# Design review: a minibinder for an archaeal nucleotidyltransferase domain

## The target and its site

The target was a nucleotidyltransferase domain-containing protein from Archaea, and the sequence used may represent a single domain of it. The site centred on an exposed β-strand, with a partly hydrophobic helix on one side and a patch of charged and aromatic side chains on the other.

Target sequence: MVNFSAYPALQGRGTTSLPANLSQLFRSKYTVVGVSSPPEWRLAEKYASLLREKLGDSLLAVAVFGSLARGDAKFPESDIDILVVLHGVSCTISERLKLLDGAREKLRGLEEYSAFISKYGWAPVLQEHVLSEEELKAHPPVLLDMTQHVRILYDNGILHDELEKLKRRLKELGAKKVGGFWVLKPDVKAGEAVEL

Starting binder, 87 residues: SYSPEEFASKFKEAVEKVDKDDLTLEKIAEIAHEHGYGEYDVDILEYDEDEDAFNLEVEVGGILYTFKLKEDGSLTFISAKEVESNN

Predicted starting complex, target first:
Amino acid sequence: MVNFSAYPALQGRGTTSLPANLSQLFRSKYTVVGVSSPPEWRLAEKYASLLREKLGDSLLAVAVFGSLARGDAKFPESDIDILVVLHGVSCTISERLKLLDGAREKLRGLEEYSAFISKYGWAPVLQEHVLSEEELKAHPPVLLDMTQHVRILYDNGILHDELEKLKRRLKELGAKKVGGFWVLKPDVKAGEAVEL
Amino acid sequence: SYSPEEFASKFKEAVEKVDKDDLTLEKIAEIAHEHGYGEYDVDILEYDEDEDAFNLEVEVGGILYTFKLKEDGSLTFISAKEVESNN
């Protein structure tokens, strides 16, 4: 007979709440345990949803990059680096960031924002990078790390396509990341320009 | 961005590559996050004595996947069902 009953208490206040590995799990049997997205990822997903709601068809892509996407973020010290691709923007960086104010303000009132503060003791620092579609297609240096580490939260297809093109270009150049820096063309002569 | 069948296949392959001594619930969740879209919930549920396996549920990208997880780290894919937002 299959029993769908779960233990009533999954995680107590004890020092060990989850099995450490597969062997411990099978020794315990009948244990019900789970893991959900941590606050930083829930926050990022909600922010992307708010951006979609506020910006509508103008929003072409939203992605997380940087230390969070690499898996080496240390909160609260780390920023949450977010790429935002917008249709038809040509205004200043400061004006572009103001387009996000409605979403940022609404995010501060959400349970996911409070959950981040509860876990890490400090408010999240969002670092948005806003590009037009034309600027994205120019393959600016901010995209380099995204060829290796990116979490796309929304994309109409343009971000995926441009990252794939950039990956191919980096391969053609023999580009490598060394000590945290990109070497785009190791045998390039001094003063020679490299186009991405 | 995967179809449900593609996710299930990629997830199973990735989990089975992890040495069983290093396979944790957190590692399974990392793999689900890497191959899935959006937020995740990963649950290890009722132990099935007949199969000597746990029921593993992975919810990601609006789809609930069910697997059997054996002690050697192998996964058997059981089903994928869309999760409707019915409130």

All structures and effects on binding described here were computed, and none was measured in a laboratory.

In the starting model, binder strand 1 paired with the exposed strand, its Val42 and Ile44 forming backbone hydrogen bonds to target Val35 and Val33. On one flank, binder Tyr47, Phe54 and Leu69 covered the target helix carrying Leu22, Leu25 and Phe26. On the other, binder helix 2 and the following loop met target Trp41, Arg42, Glu45 and Arg151. A script chose the binder mutations. Each variant was built on and compared with the current lead, initially the starting design.

## The flanks of the strand pair

Computationally, the binder carrying His33Tyr/Tyr47Ala/Gly73Ile bound far less favourably than the current lead. Binder His33 had rested against target Trp41 and Arg151, while binder Tyr47 had covered target Phe26 and Lys29. Binder Gly73 had only grazed target Leu22. The variant could not be placed reliably, so its contacts were unknown. Enlarging one ring and deleting another may have disturbed both flanks at once, but no single mutation could be blamed.

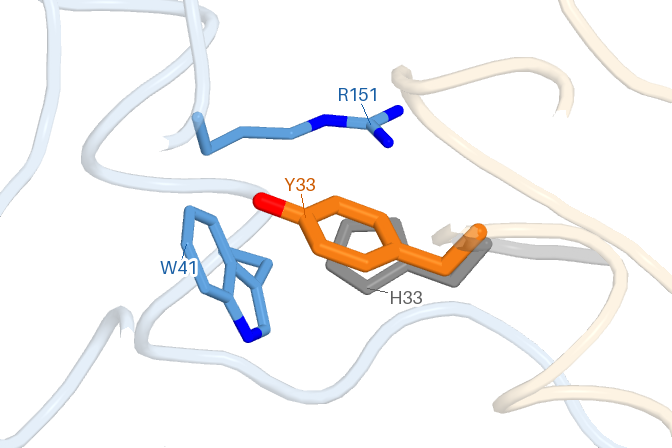
His33Tyr laid onto the earlier design's pose near target Trp41 and Arg151, with the old side chain gray, the new one orange and target residues blue. Throughout, dashed lines are the polar contacts of just the one model drawn; the text goes by what most predictions agree on, which may be fewer bonds.

The binding prediction for Glu30Gln/Leu45Lys/Phe54Met was a large gain, and this variant became the current lead. On binder strand 1, Leu45 had only brushed target Thr31 and Val32, whereas Lys45 settled against Val32. Lysine can offer its hydrocarbon stem to such a surface while keeping its charge in water. On strand 2, Met54 kept the phenylalanine's contacts with target Leu25 and Phe26 but gave up Lys29. Binder position 30 had no stable contact before or after, and binder Glu71 gained a hydrogen bond to target Ser23. This comparison alone did not separate the three contributions.

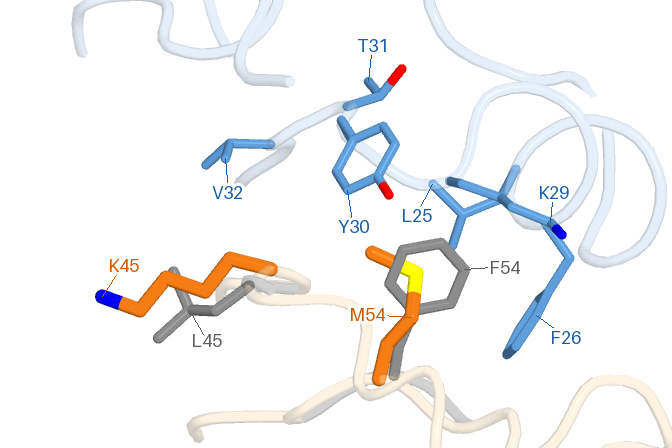
Phe54Met and Leu45Lys with target Leu25, Phe26, Lys29, Thr31 and Val32.

For Asp43Glu/Glu49Lys/Glu71Asp, the computed call was worse binding, and the lead was unchanged. Each mutation removed a polar interaction. Binder position 43 lost its salt bridge to target Arg13, position 49 lost its hydrogen bond to target Tyr30, and the shorter Asp71 no longer reached target Ser23, although it still touched Phe26. Any of these losses could have contributed. Aspartate and glutamate share a charge, but their difference in length can decide whether a bond forms.

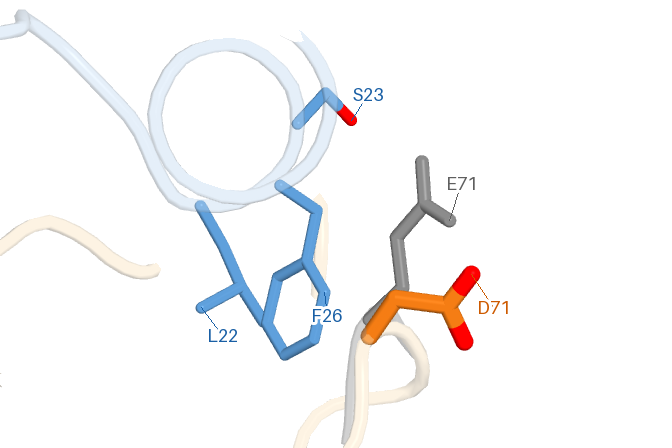
Glu71Asp beside target Leu22, Ser23 and Phe26.

## The loop leading into strand 1

In the Gly36Val/Tyr40His/Val42Trp variant, the modelled interaction with the target was greatly weakened, and the mutations were dropped. In the lead, the backbone of binder Gly36 bonded to target Arg151, binder Tyr40 lay along target Val35 to Ser37, and binder Val42 paired with target Val35. No dependable arrangement emerged for the variant. A branched residue may have restricted the glycine turn, or the bulky tryptophan may have obstructed strand pairing.

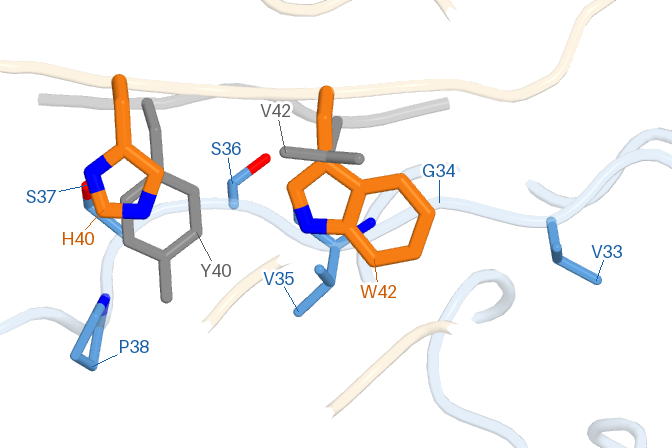
Tyr40His and Val42Trp laid onto the earlier design's pose, along target Val33 to Pro38.

Next came Glu39Thr. Relative to the current lead, predicted affinity was raised, and the mutation was carried forward. Both side chains at this loop position sat against target Ser37, Arg42 and Glu45, so the gain involved no new partner. A short, neutral threonine plausibly fitted this mixed-charge patch better because it avoided placing another carboxylate near target Glu45.

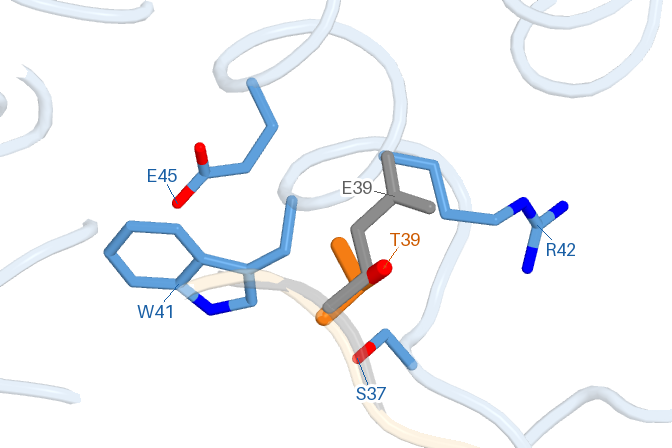
Glu39Thr among target Ser37, Trp41, Arg42 and Glu45.

## Helix 2 and its surroundings

Glu34Trp/Tyr37Gln/Asp43Val was assessed as probably a better binder in the model, and it became the current lead. On binder helix 2, Glu34 had scarcely reached target Arg151. Trp34 nestled among target Tyr7, Pro8, Leu10, Trp41, Ala69 and Arg151 and hydrogen-bonded to the Pro8 backbone. An indole suits such a recess, combining a broad nonpolar face with a hydrogen-bond donor. Binder Gln30 and His33 also gained contact with target Leu10, and binder Ile31 with target Tyr7, bringing the target's N-terminal loop into the interface.

Binder Gln37 remained peripheral, as the tyrosine had been, and Val43 gave up the salt bridge to target Arg13, which was evidently dispensable here. The tryptophan was the likeliest source of the gain, though it was not introduced alone.

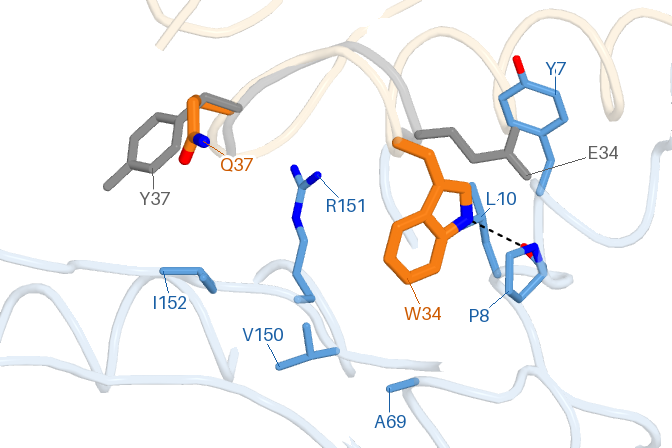
Glu34Trp and Tyr37Gln with target Tyr7, Pro8, Leu10, Ala69 and Arg151.

By computation, the binder carrying His35Asn/Thr39Glu/Met54Leu bound much less favourably than the current lead and was set aside. Binder Asn35 kept a hydrogen bond to target Tyr7 but lost the packing that the histidine ring had supplied. Binder Glu39 lost touch with target Ser37 and lay near the like charge of target Glu112, while binder Asp41 lost its salt bridge to target Arg42. Leucine at position 54 met the same residues as methionine. The result agreed with the earlier preference for threonine at 39, although the other mutations may have added to the loss.

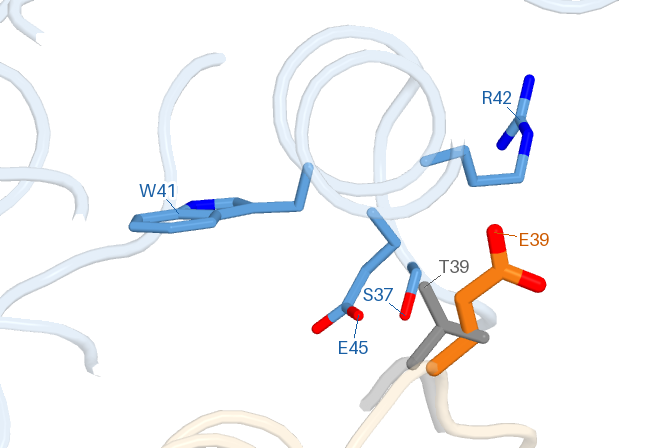
Thr39Glu with target Ser37, Trp41, Arg42 and Glu45.

The binding prediction for Leu25Phe/Gln30Val/Ala53Asp was a large loss, so the lead stood. Binder Leu25 had lain across target Val33, Gly34 and Val35, and binder Gln30 had by now come to rest on target Phe4, Ala9 and Leu10. Binder Ala53 had been at the fringe of target Phe26. With no trustworthy model of the new complex, disrupted packing along helix 2 was only a possible explanation.

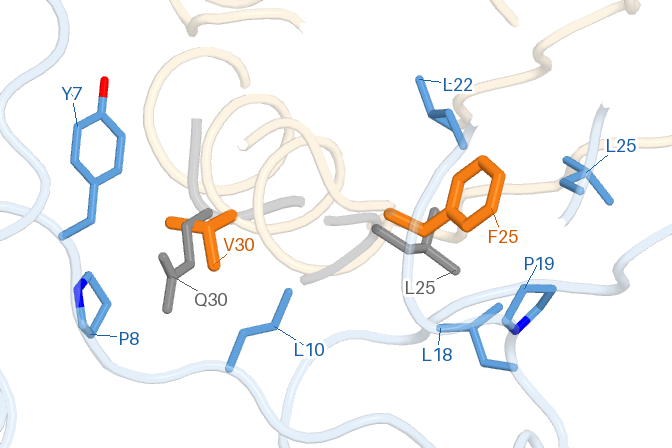
Leu25Phe and Gln30Val with target Tyr7, Leu10, Leu18, Leu22 and Leu25.

For His33Asp/Gly36Tyr/Asp41Tyr, the computed call was far worse binding, and the variant was discarded. In the lead, binder His33 contacted target Leu10, Trp41 and Arg151, and the binder backbone at Gly36 bonded to that arginine. Binder Asp41 held target Ser36 by a hydrogen bond and Arg42 by a salt bridge. The variant's position on the target was uncertain. It had lost a packing ring, a flexible glycine and a complementary charge together, and any of them might have mattered.

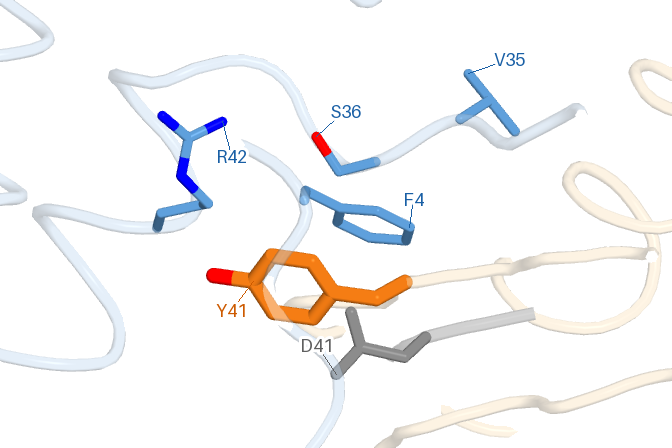
Asp41Tyr with target Phe4, Val35, Ser36 and Arg42.

In the Gln30Val/Asp41Val/Tyr47Glu variant, the predicted interaction was severely weakened, and the lead was retained. The binder shifted, taking its position 30 from the target's N-terminal loop to target Pro38 and Trp41. Binder Val41 made a backbone bond to target Val35 in place of the aspartate's links to Ser36 and Arg42. Binder Glu47 found no lasting partner, where tyrosine had covered target Phe26 and Lys29. The shift suggested that these side chains had collectively helped hold the binder in register.

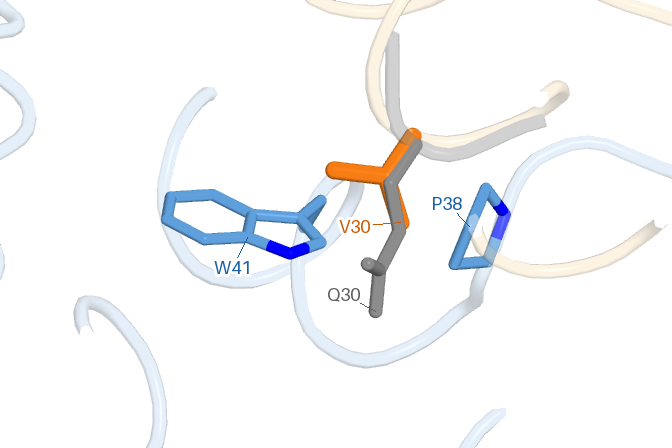
Gln30Val near target Pro38 and Trp41, with the old binder laid onto the new pose.

## Strand 1 and the adjoining helix

Lys45Leu followed. Relative to the current lead, expected affinity was sharply lowered, so lysine stayed. Binder Lys45 had leaned on target Val32, but the leucine contacted target Tyr7 instead. Meanwhile, binder Ile31 lost target Tyr7, and binder Gln30 and His33 lost target Leu10. One reading was that leucine offered a competing hydrophobic spot that drew the target's N-terminal loop away from helix 2. This single reversion showed that lysine mattered in the lead, and suggested that it had contributed when first introduced.

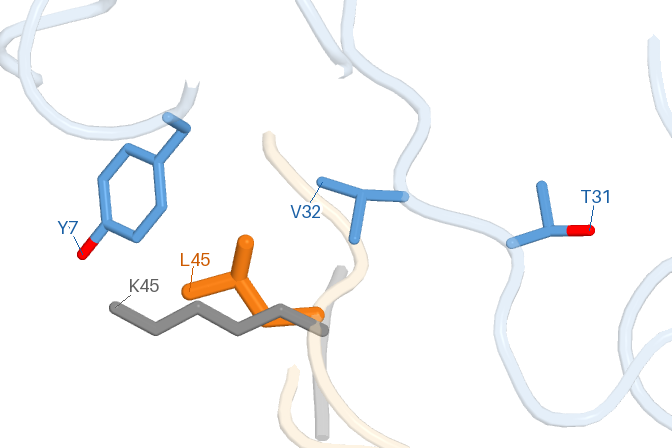
Lys45Leu with target Tyr7, Thr31 and Val32.

Leu25Phe alone was assessed as probably a worse binder in the model and was not kept. At this helix 2 position, leucine had spanned target Val33, Gly34 and Val35. Phenylalanine retained only Val33 of that stretch and reached toward target Leu18. The larger, flatter side chain apparently fitted less well over the target strand, despite being hydrophobic too.

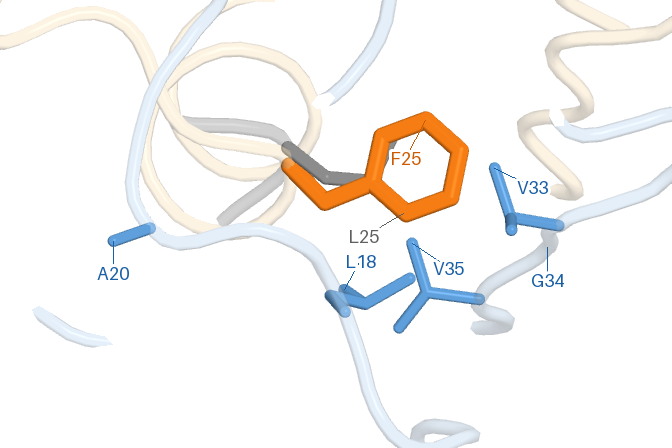
Leu25Phe with target Leu18, Ala20, Val33, Gly34 and Val35.

Computationally, the binder carrying Lys27Tyr/Trp34Asp/Gly38Lys compared very unfavourably with the current lead and went no further. Binder Tyr27 lost the lysine's contact with target Phe4, and Asp34 maintained none of the tryptophan's interactions. Binder Lys38 merely skimmed target Glu45, without the glycine's backbone bond to Arg151. New hydrogen bonds from binder Thr39 to target Glu45 did not compensate. Emptying the tryptophan's recess was a likely contributor, since neighbouring helix 2 residues also released target Tyr7 and Leu10.

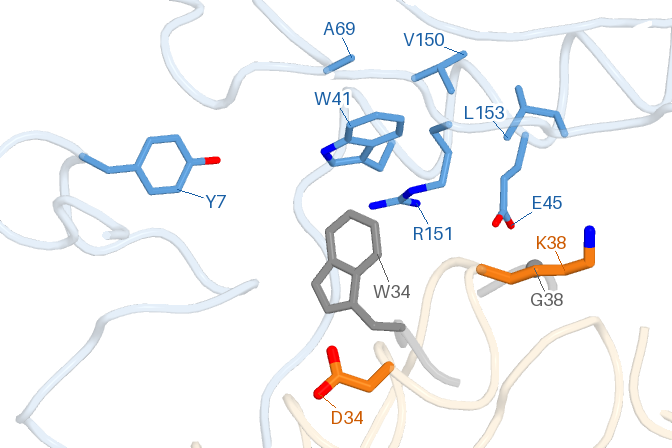
Trp34Asp and Gly38Lys with target Tyr7, Trp41, Glu45, Ala69 and Arg151.

The binding prediction for Tyr47Phe was essentially no change, and the lead kept its tyrosine. Either ring on binder strand 1 lay against target Phe26 and Lys29. The aromatic surface therefore appeared to provide the contact, with little help from the hydroxyl.

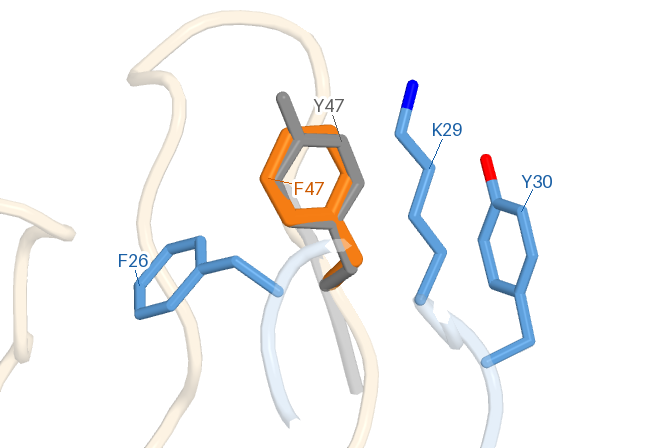
Tyr47Phe beside target Phe26, Lys29 and Tyr30.

For Val42Ile, the computed call was no appreciable difference, and valine remained. Both residues made the same backbone hydrogen bond with target Val35. Both are also β-branched and well suited to strands, which probably explained why an extra carbon was tolerated at a position that bound through its main chain.

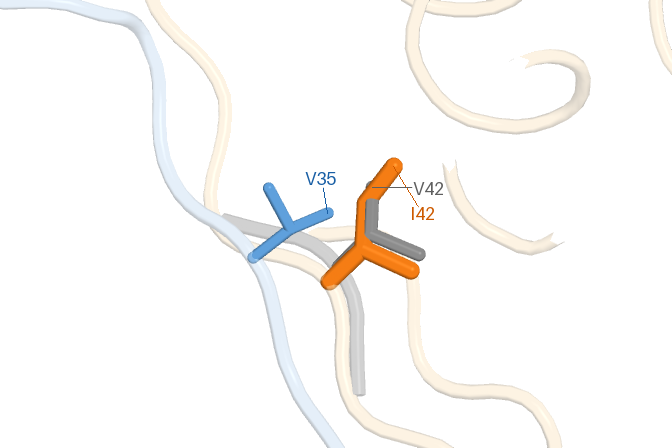
Val42Ile opposite target Val35.

## The helix 2 face and its following loop

In the Gln30Glu/His33Lys/Ala53Val variant, the modelled interaction was much weaker, leaving the lead in place. Binder Glu30 lost the glutamine's contacts with target Phe4, Ala9 and Leu10. Binder Lys33 gave up the histidine's packing and brought a positive charge close to target Arg151. Binder Trp34 also lost target Tyr7 and its bond to the Pro8 backbone, while binder position 53 stayed marginal. Charge repulsion and the cost of burying a carboxylate may both have loosened this face.

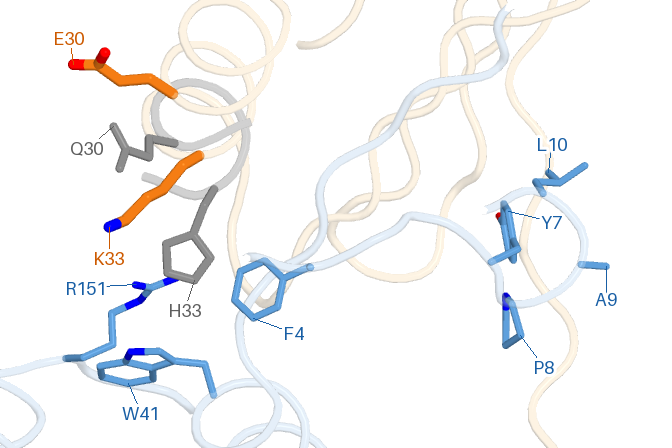
His33Lys and Gln30Glu with target Phe4, Tyr7, Leu10, Trp41 and Arg151.

With Gly36Asp/Thr39Leu/Asp41Gln, predicted affinity fell far below that of the current lead, and the variant was not adopted. Binder Asp36 lost the backbone bond to target Arg151. Binder Leu39 kept the threonine's partners and added target Trp41, while binder Gln41 touched target Val2 and Ser36 without the former hydrogen bond or salt bridge. The binder moved, and helix 2 lost contacts with target Tyr7 and Leu10. The added packing seemingly could not replace the polar links that had positioned the loop.

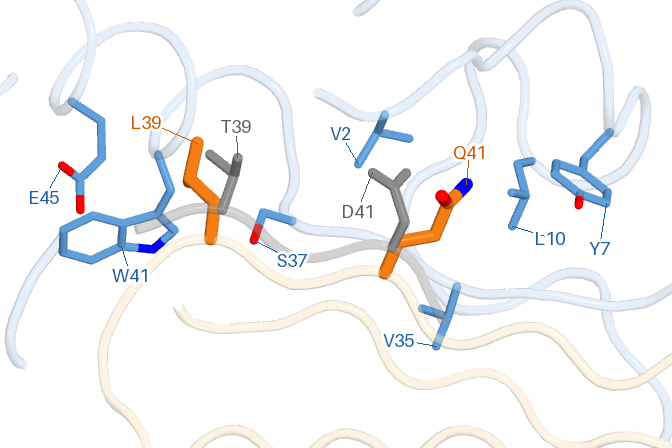
Thr39Leu and Asp41Gln with target Val2, Val35, Ser37, Trp41 and Glu45.

## The whole interface

The best design overall carried Glu30Gln/Glu34Trp/Tyr37Gln/Glu39Thr/Asp43Val/Leu45Lys/Phe54Met. It was predicted to bind far better than the starting design, and its interface was modelled with confidence.

Final binder: SYSPEEFASKFKEAVEKVDKDDLTLEKIAQIAHWHGQGTYDVVIKEYDEDEDAMNLEVEVGGILYTFKLKEDGSLTFISAKEVESNN

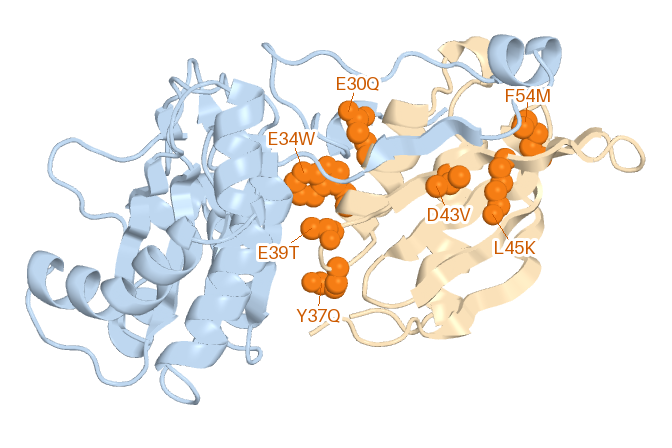
The final complex, with the target pale blue, the binder pale orange and side chains that differ from the start as orange spheres.

## What this target wants from a binder

The predictions favoured backbone pairing of binder positions 40, 42 and 44 with target Ser37, Val35 and Val33. Valine or isoleucine served at binder position 42, and tyrosine or phenylalanine at 47, against target Phe26. Single mutations supported leucine over phenylalanine at binder position 25, threonine over glutamate at 39 and, strongly, lysine over leucine at 45.

Evidence from combined mutations was less specific. It favoured a helix 2 that engaged the target's N-terminal loop, with binder Trp34 in the recess by target Pro8, Leu10 and Trp41, supported by binder Gln30, His33 and His35. It also favoured keeping binder Gly36 and Gly38 for backbone bonds to target Arg151, binder Asp41 opposite target Arg42, and a hydrophobic residue such as binder Met54 against target Leu25 and Phe26.

The changes to avoid, on these predictions, were a positive charge beside target Arg151, acidic residues at binder positions 30, 33, 34 or 39, and replacement of the loop glycines. Added hydrophobicity was no general remedy, as several variants that made new nonpolar contacts also pulled helix 2 and the target's N-terminal loop apart and were predicted to bind far worse.